# Mutations in a nanobody against a four helix bundle protein

The target was a four helix bundle protein from a Saprospiraceae bacterium.

Target sequence: MIEKMHFGYERLFVWKEAKSLTVAIYELTRSFPEDEKFGLSSQLRRSIASVTYNLAEGSTRVTKREQARFVEIAFGSLIESASQLDVAKDLFYLDIESHKSLKMKYVKLSHQIIRYRKGILQREDIT

Starting nanobody, numbered sequentially along the chain: QVQLQESGGGLVQAGGSLRLSCAASGITFRFALLAWYRQTPGKQRERIAIIGSGGQTKYVDSVKGRFTISRDDAKNTMYLQMNSLIPEDTAVYYCNLRIILNLRGYNFWGRGTQVTVSS

The two are predicted to dock like this:
């Protein structure tokens, strides 16, 4: 079966994992208090989505230097998002065991992003 | 299909005690955040106590030292022990359950139970 793919990032494993986590955070934050709608809920959604979006944008860049730069931005966004998730736990917006489970997914994705960046930098630049 | 049912409310004299219970069906408490909220007419619902699966708790200042939240996960039941009650504690008390299942957050509410504290 021929899969219809329009953009290269659609085959990128780290992008797929980041997108899956982004959707999970959107669903999680629906349960957060209404007074966080423009606070922690919005911040968490924005930071995790930024991982997904920067991985996609980086995949379109011509040079390995530019590709790696966007992957580094994605990594920074993931760390920011993990910190916001820690705050959500301390505020009792999610349980400590649920936080632990999600945090492990964040850690796994961080390692995948690190490996992806290394792969980009080890490629020969063909300009 | 998830239901939370409060019980143990009623009329009590100031200085008295009540113990509220919240029983769940259709879902288990494992890994859930459990909370008690209360609401007086004309005011927003206020979270007064919360307990995590590890037993960690948090209370609003107005109930600290007087109210104790607890959970019995084997019985799928949460409790609120309310001591030294004052007329200002008069409210409808709601059970709340927050949980992540399959990476989705859920937030369930009970129907509420009335607590009335007479002076």
């Amino acid at each position: 079966m021929i899969e219809k793919m329009h953009f290269g990032y659609e085959r990128l494993f780290v992008w797929k994992e980041a997108k899956s986590l982004t959707v999970a955070i959107y669903e999680l934050t629906r349960s957060f208090p209404e007074d966080e709608k423009f606070g922690l809920s919005s911040q968490l959604r924005r930071s995790i989505a930024s991982v997904t979006y920067n991985l996609a944008e980086g995949s379109t860049r011509v040079t390995k230097r530019e590709q790696a730069r966007f992957v580094e931005i994605a990594f920074g966004s993931l760390i920011e998002s993990a910190s916001q998730l820690d705050v959500a736990k301390d505020l009792f917006y999610l349980d400590i065991e649920s936080h632990k489970s999600l945090k492990m997914k964040y850690v796994k994705l961080s390692h995948q992003i690190i490996r992806y960046r290394k792969g980009i930098l080890q490629r020969e630049d063909i300009t | 299909q998830v239901q939370l049912q409060e019980s143990g409310g009623g009329l009590v004299q100031a200085g008295g005690s009540l113990r509220l219970s919240c029983a769940a069906s259709g879902i288990t408490f494992r890994f859930a955040l459990l909370a008690w909220y209360r609401q007086t007419p004309g005011k927003q619902r206020e979270r007064i106590a919360i307990i995590g699966s590890g037993g960690q708790t948090k209370y609003v200042d107005s109930v600290k030292g007087r109210f104790t939240i607890s959970r019995d996960d084997a019985k799928n039941t949460m409790y609120l022990q309310m001591n030294s009650l004052i007329p200002e504690d008069t409210a409808v008390y709601y059970c709340n359950l927050r949980i992540i299942l399959n990476l989705r957050g859920y937030n369930f509410w009970g129907r509420g139970t009335q607590v009335t504290v007479s002076s």

All structures and changes in binding were predicted by computation, and none was confirmed by measurement.

Design 1. The mutation was I100->V, and the predicted verdict was stabilizing for binding. In CDR3 of the nanobody, I100 had packed against target L28, L94 and S98, whereas valine, one carbon smaller, retained only S98. The contacts did not explain the gain, although isoleucine may have been a tight fit. This design became the running best.

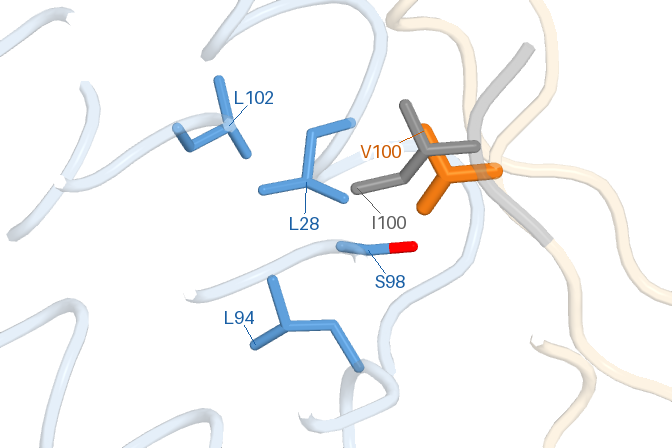
I100->V beside target L28, L94, S98 and L102, with the old side chain in gray, the new one in orange and target residues in blue. These views use one predicted model apiece and draw its polar contacts as dashes; only those that persist from model to model count as bonds in the text.

Design 2. Once L33->W + S53->R was in the sequence, predicted affinity was far lower. In CDR1, L33 had rested against the target loop of F92, Y93, L94 and D95, while S53 in CDR2 hydrogen-bonded to D95 through both backbone and side chain. The mutant could not be placed reliably on the target. Either bulky replacement may have crowded this loop, and neither was kept.

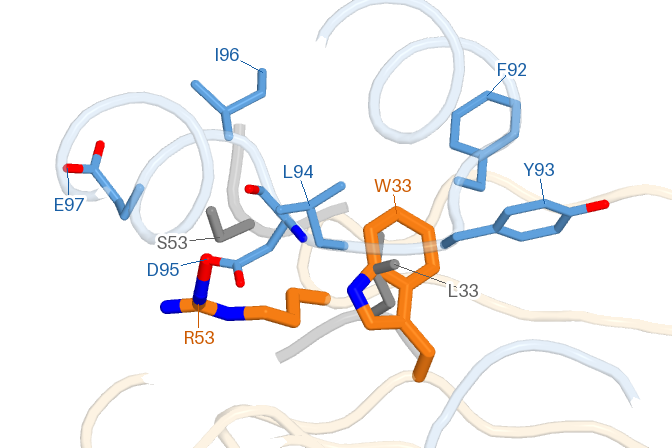
L33->W + S53->R with target residues F92 through E97.

Design 3. Following S53->K + R104->N, the nanobody was expected to bind much less tightly. The mutations removed the serine hydroxyl that bonded to target D95 and the CDR3 arginine that formed a salt bridge with target E27. R104 had also lain near the like-charged target R30, but any relief of that repulsion was apparently insufficient. No dependable complex emerged to show which loss mattered more, and both mutations were dropped.

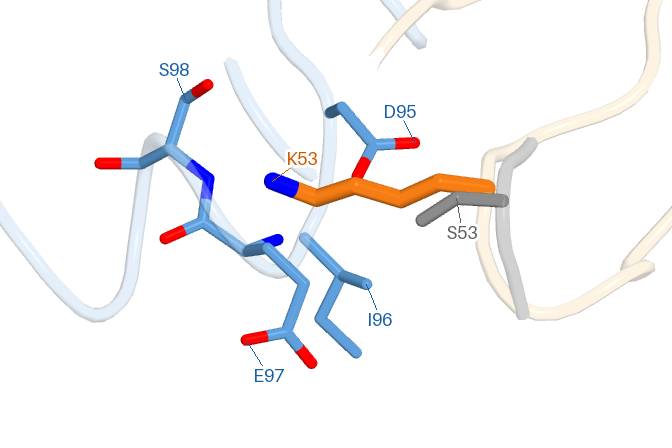
S53->K laid onto the earlier design's pose, with target D95, I96, E97 and S98.

Design 4. The computed result of R98->F was much poorer binding. R98 in CDR3 had donated a hydrogen bond to the backbone of target S31, which a phenylalanine side chain cannot do. The binding geometry became uncertain, so it was unclear whether the missing bond or the rigid ring was responsible. Arginine was retained.

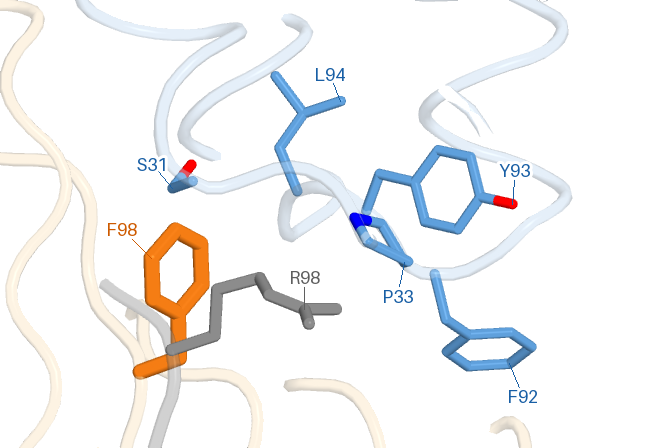
R98->F with target S31, P33, F92, Y93 and L94.

Design 5. For T57->F + G105->L, the modelled consequence for complex formation was a large loss. T57 in CDR2 had only grazed target F92, and G105 in CDR3 had shared a backbone hydrogen bond with target E27. Replacing glycine restricts the backbone and might have disturbed that bond, but the mutant had no well-defined placement and neither mutation was tested alone. The pair was discarded.

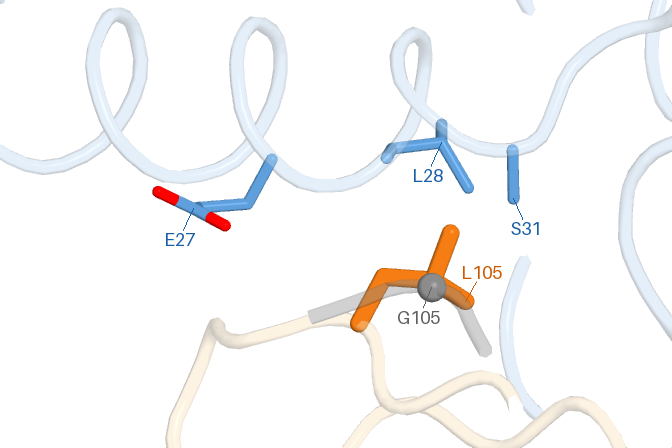
G105->L with target E27, L28 and S31.

Design 6. The mutation G52->R was predicted to be strongly destabilizing for binding. G52 in CDR2 had made glancing contact with target F92 and D95, and with arginine there, no reliable binding mode was found. The nearby acidic D95 might have seemed a good partner, but there was probably too little room for a long side chain. Glycine stayed.

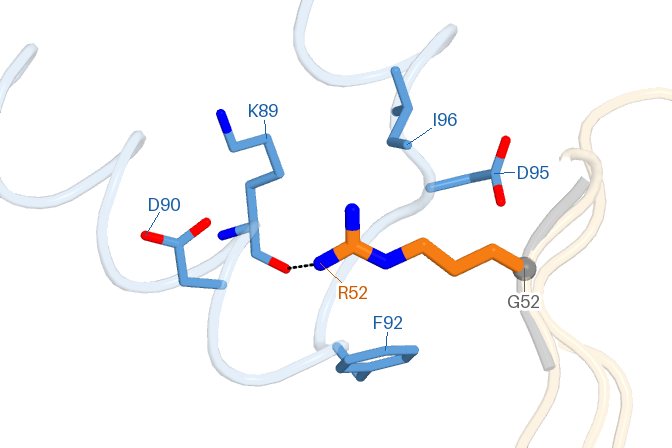
G52->R with target K89, D90, F92, D95 and I96.

Design 7. With F31->Y in the sequence, predicted affinity was essentially unchanged. Both aromatic rings packed against target E97 from this CDR1 position. The added hydroxyl found no new partner, which suggested that the ring supplied the useful contact. The running best kept phenylalanine.

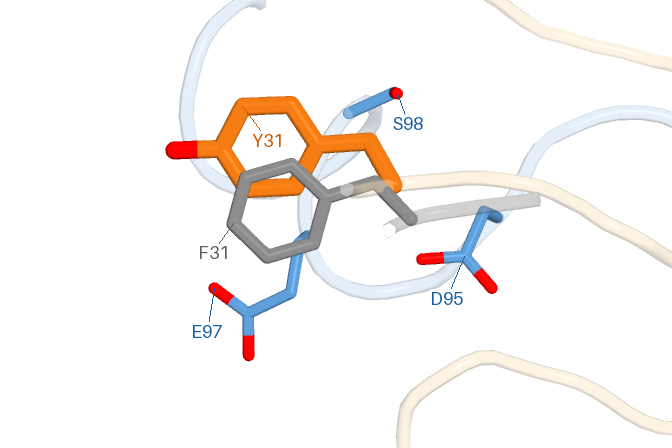
F31->Y with target D95, E97 and S98.

Design 8. Following L103->F, the nanobody was expected to bind about as tightly as the running best. L103 in CDR3 had lain against A24 and K105 on the target helices. Phenylalanine preserved both contacts, reached target L102 and gained a backbone hydrogen bond with target L28. The site thus appeared to accept a larger hydrophobic group, but the extra contacts brought no clear benefit and the mutation was not adopted.

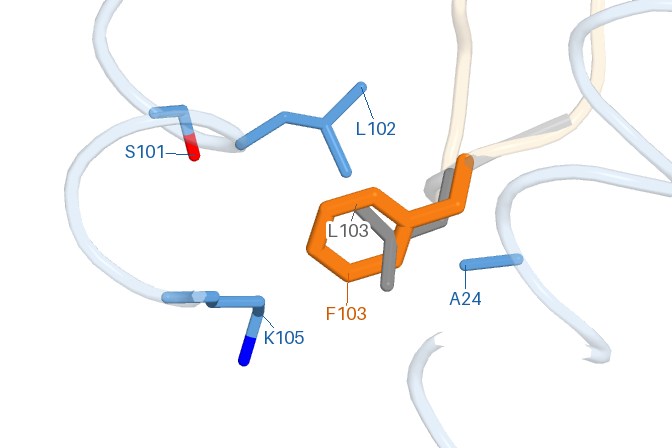
L103->F with target A24, S101, L102 and K105.

Design 9. The outcome of L33->Y was much poorer predicted binding. Leucine had fitted against target residues F92 through D95, whereas the tyrosine mutant could not be positioned with confidence. As with the tryptophan of design 2, an aromatic ring may have been too large for this site, and here no second mutation could share the responsibility. Leucine was retained.

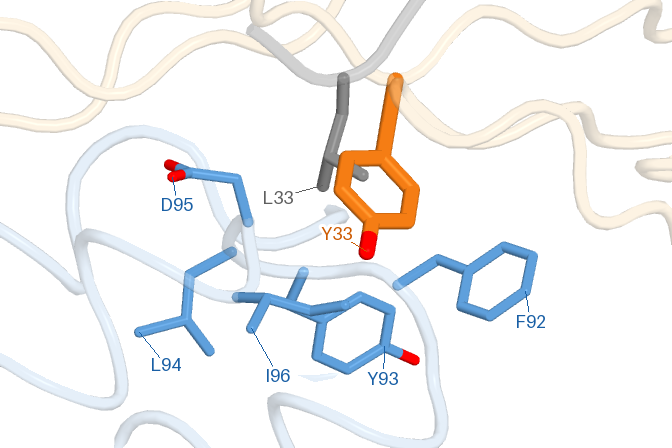
L33->Y with target residues F92 through I96.

Design 10. For G54->K, the computed consequence for complex formation was a gain. G54 in CDR2 had made no persistent contact with the target. Lysine packed against target I96 and E97 and formed a salt bridge with E97. It probably helped by extending the interface, its aliphatic stem covering the helix surface while its amine met a complementary charge. The design, carrying I100->V + G54->K, became the running best.

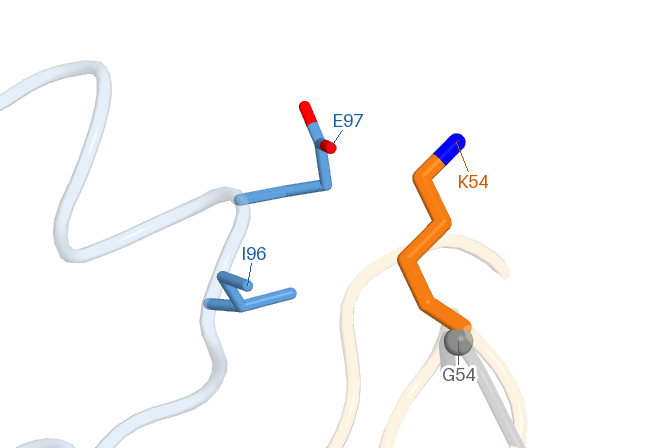
G54->K with target I96 and E97.

Design 11. The mutations were L33->N + L103->D, and the predicted verdict was destabilizing for binding. N33 hydrogen-bonded to the backbone of target F92 and L94 but packed against only F92 and D95. D103 exchanged packing on target A24 and K105 for a salt bridge with K105. Elsewhere, nanobody S53 lost its hydrogen bonds to D95, and K54 no longer packed against target E97. The new polar contacts apparently did not repay these losses and the cost of shedding water. Neither mutation was kept.

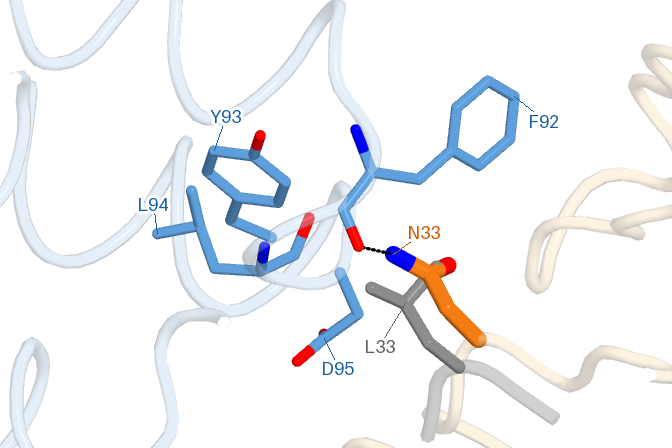
L33->N with target F92, Y93, L94 and D95.

Design 12. Once R98->I + G105->R was introduced, computed affinity was about the same. I98 lost the hydrogen bond to target S31 and only brushed Y93, against which R98 had packed. G105 had lightly touched target E27, L28 and S31 in the running best, whereas R105 packed against L28 and F32 and hydrogen-bonded to S31 and the Y93 backbone. Nanobody R104 lost its packing on E27. The new arginine may have taken over the role of the old one, but the pair was not carried forward.

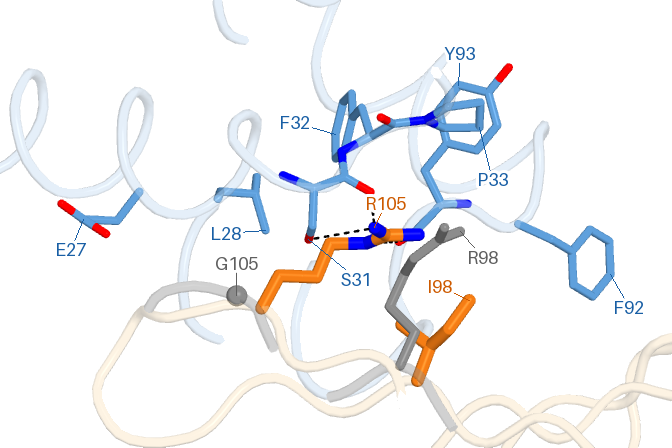
R98->I + G105->R with target E27, L28, S31, F32, P33, F92 and Y93.

Design 13. Following L33->H, the nanobody was predicted to bind far less tightly. No credible arrangement replaced the packing of leucine along target F92 through D95. Histidine is smaller than tyrosine, yet its flat, polar ring seemed no better suited to a site that accommodated a branched aliphatic group. The running best was unchanged.

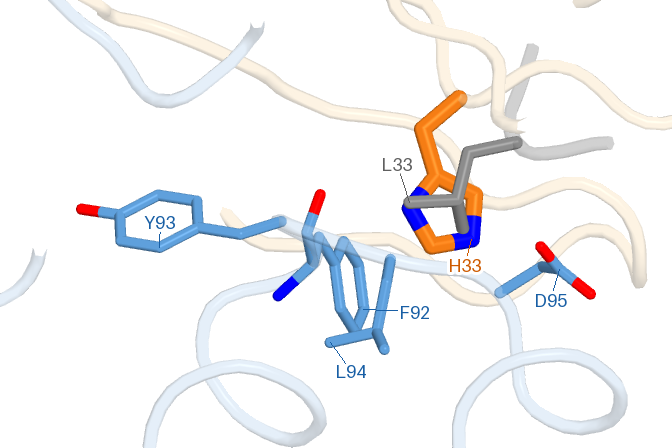
L33->H with target F92, Y93, L94 and D95.

Design 14. The net result of L103->M + N107->V was improved binding in the prediction. Both positions lay in CDR3. Methionine kept the contacts with target A24 and K105 and extended to L102, while valine packed against target S31 as asparagine had. A flexible hydrophobic chain may have suited the helical surface, but phenylalanine had also reached L102 without benefit, and the gain could not be assigned to either mutation. Both joined the running best.

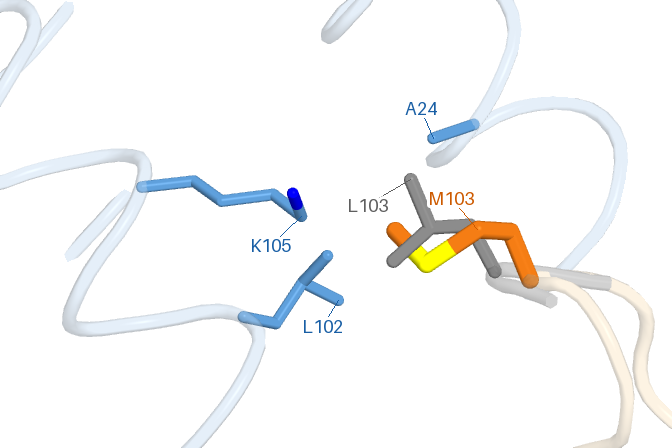
L103->M with target A24, L102 and K105.

Design 15. For G52->K + S53->K, the predicted effect on complex formation was a loss. K52 grazed target Y93 instead of F92 and D95, and K53 gave up the hydrogen bonds to D95 without finding a lasting partner. The nanobody shifted: F31 moved from target E97 to D95, L33 left target F92 and L94 and gained P33, and Y37 hydrogen-bonded to target E34. The long side chains probably pushed CDR2 off its site, and both were rejected.

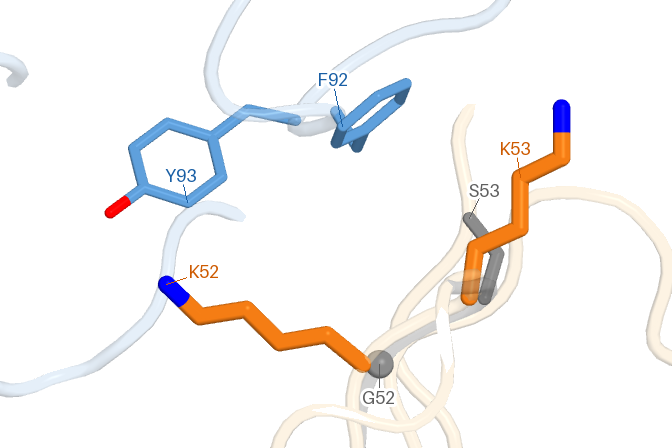
G52->K + S53->K with target F92 and Y93, the old nanobody laid onto the new pose.

Design 16. The mutation L33->R was computed to be strongly destabilizing for binding. It put a long, charged side chain where leucine had packed along target F92 through D95, and no trustworthy complex was obtained. Any attraction to D95 was presumably outweighed by poor fit or the cost of burying a charge. Leucine remained.

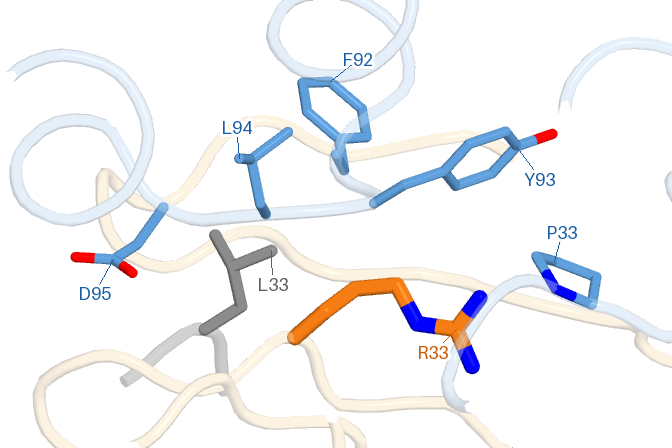
L33->R with target P33, F92, Y93, L94 and D95.

Design 17. Once V100->R was in the sequence, expected affinity was far lower. Valine had rested against target S98, whereas the arginine mutant had no settled position on the target. Together with design 1, this suggested a confined site that preferred a small nonpolar side chain. Valine was retained.

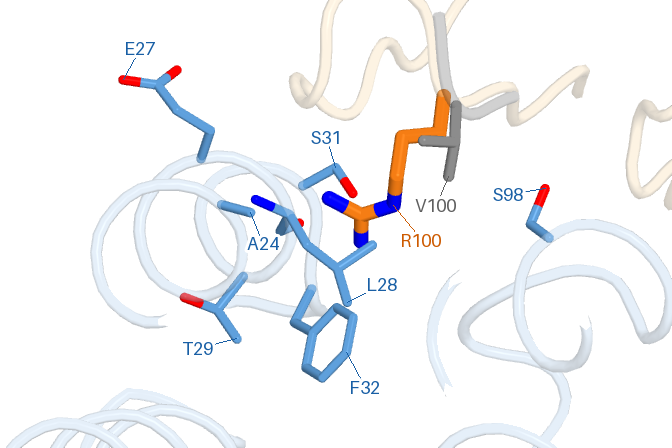
V100->R laid onto the earlier design's pose, with target A24, E27, L28, T29, S31, F32 and S98.

The best design overall was design 14, which carried G54->K + I100->V + L103->M + N107->V. It was predicted to bind far better than the starting nanobody, and its interface was modelled with confidence.

Final sequence: QVQLQESGGGLVQAGGSLRLSCAASGITFRFALLAWYRQTPGKQRERIAIIGSKGQTKYVDSVKGRFTISRDDAKNTMYLQMNSLIPEDTAVYYCNLRIVLNMRGYVFWGRGTQVTVSS

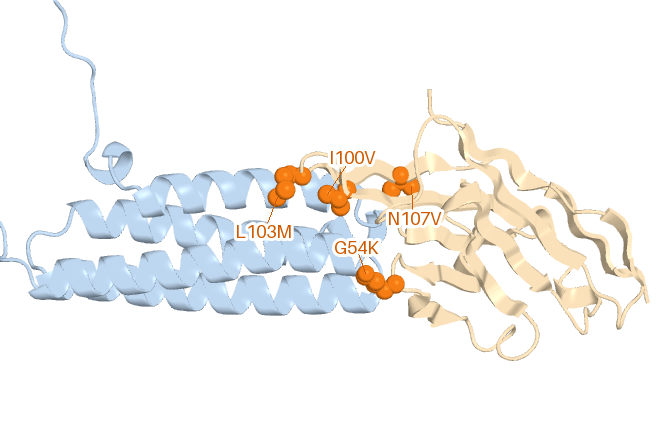
The final complex, with the target in pale blue, the nanobody in pale orange and the side chains that differ from the start as orange spheres.

The predictions favored a binder that fitted closely around the target loop from F92 to D95. Nanobody L33 lay along this loop, I50, Q56 and K58 packed against F92, and S53, next to the small G52, hydrogen-bonded to D95. Just beyond the loop, target E97 was served by an aromatic ring at nanobody position 31 and a lysine at 54, which also covered target I96.

In CDR3, the predictions favored a compact valine at 100 against target S98 and a hydrophobic residue at 103 against target A24, L102 and K105. Methionine did best there, in combination with valine at 107 against target S31. Nanobody R104 and the G105 backbone engaged target E27, and an arginine hydrogen-bonded to S31, either from position 98 or, about equally well, from 105 when 98 was isoleucine.

The changes to avoid, on these predictions, were rings or arginine at nanobody position 33, long basic side chains at 52 and 100, and phenylalanine at 98. Long basic residues at 53 and polar replacements at 33 and 103 were also disfavored, as were R104->N and T57->F + G105->L, although these were tested only in pairs. Added positive charge was predicted to help where it reached an acidic target residue from a previously unused position, leaving the close-fitting center of the interface intact.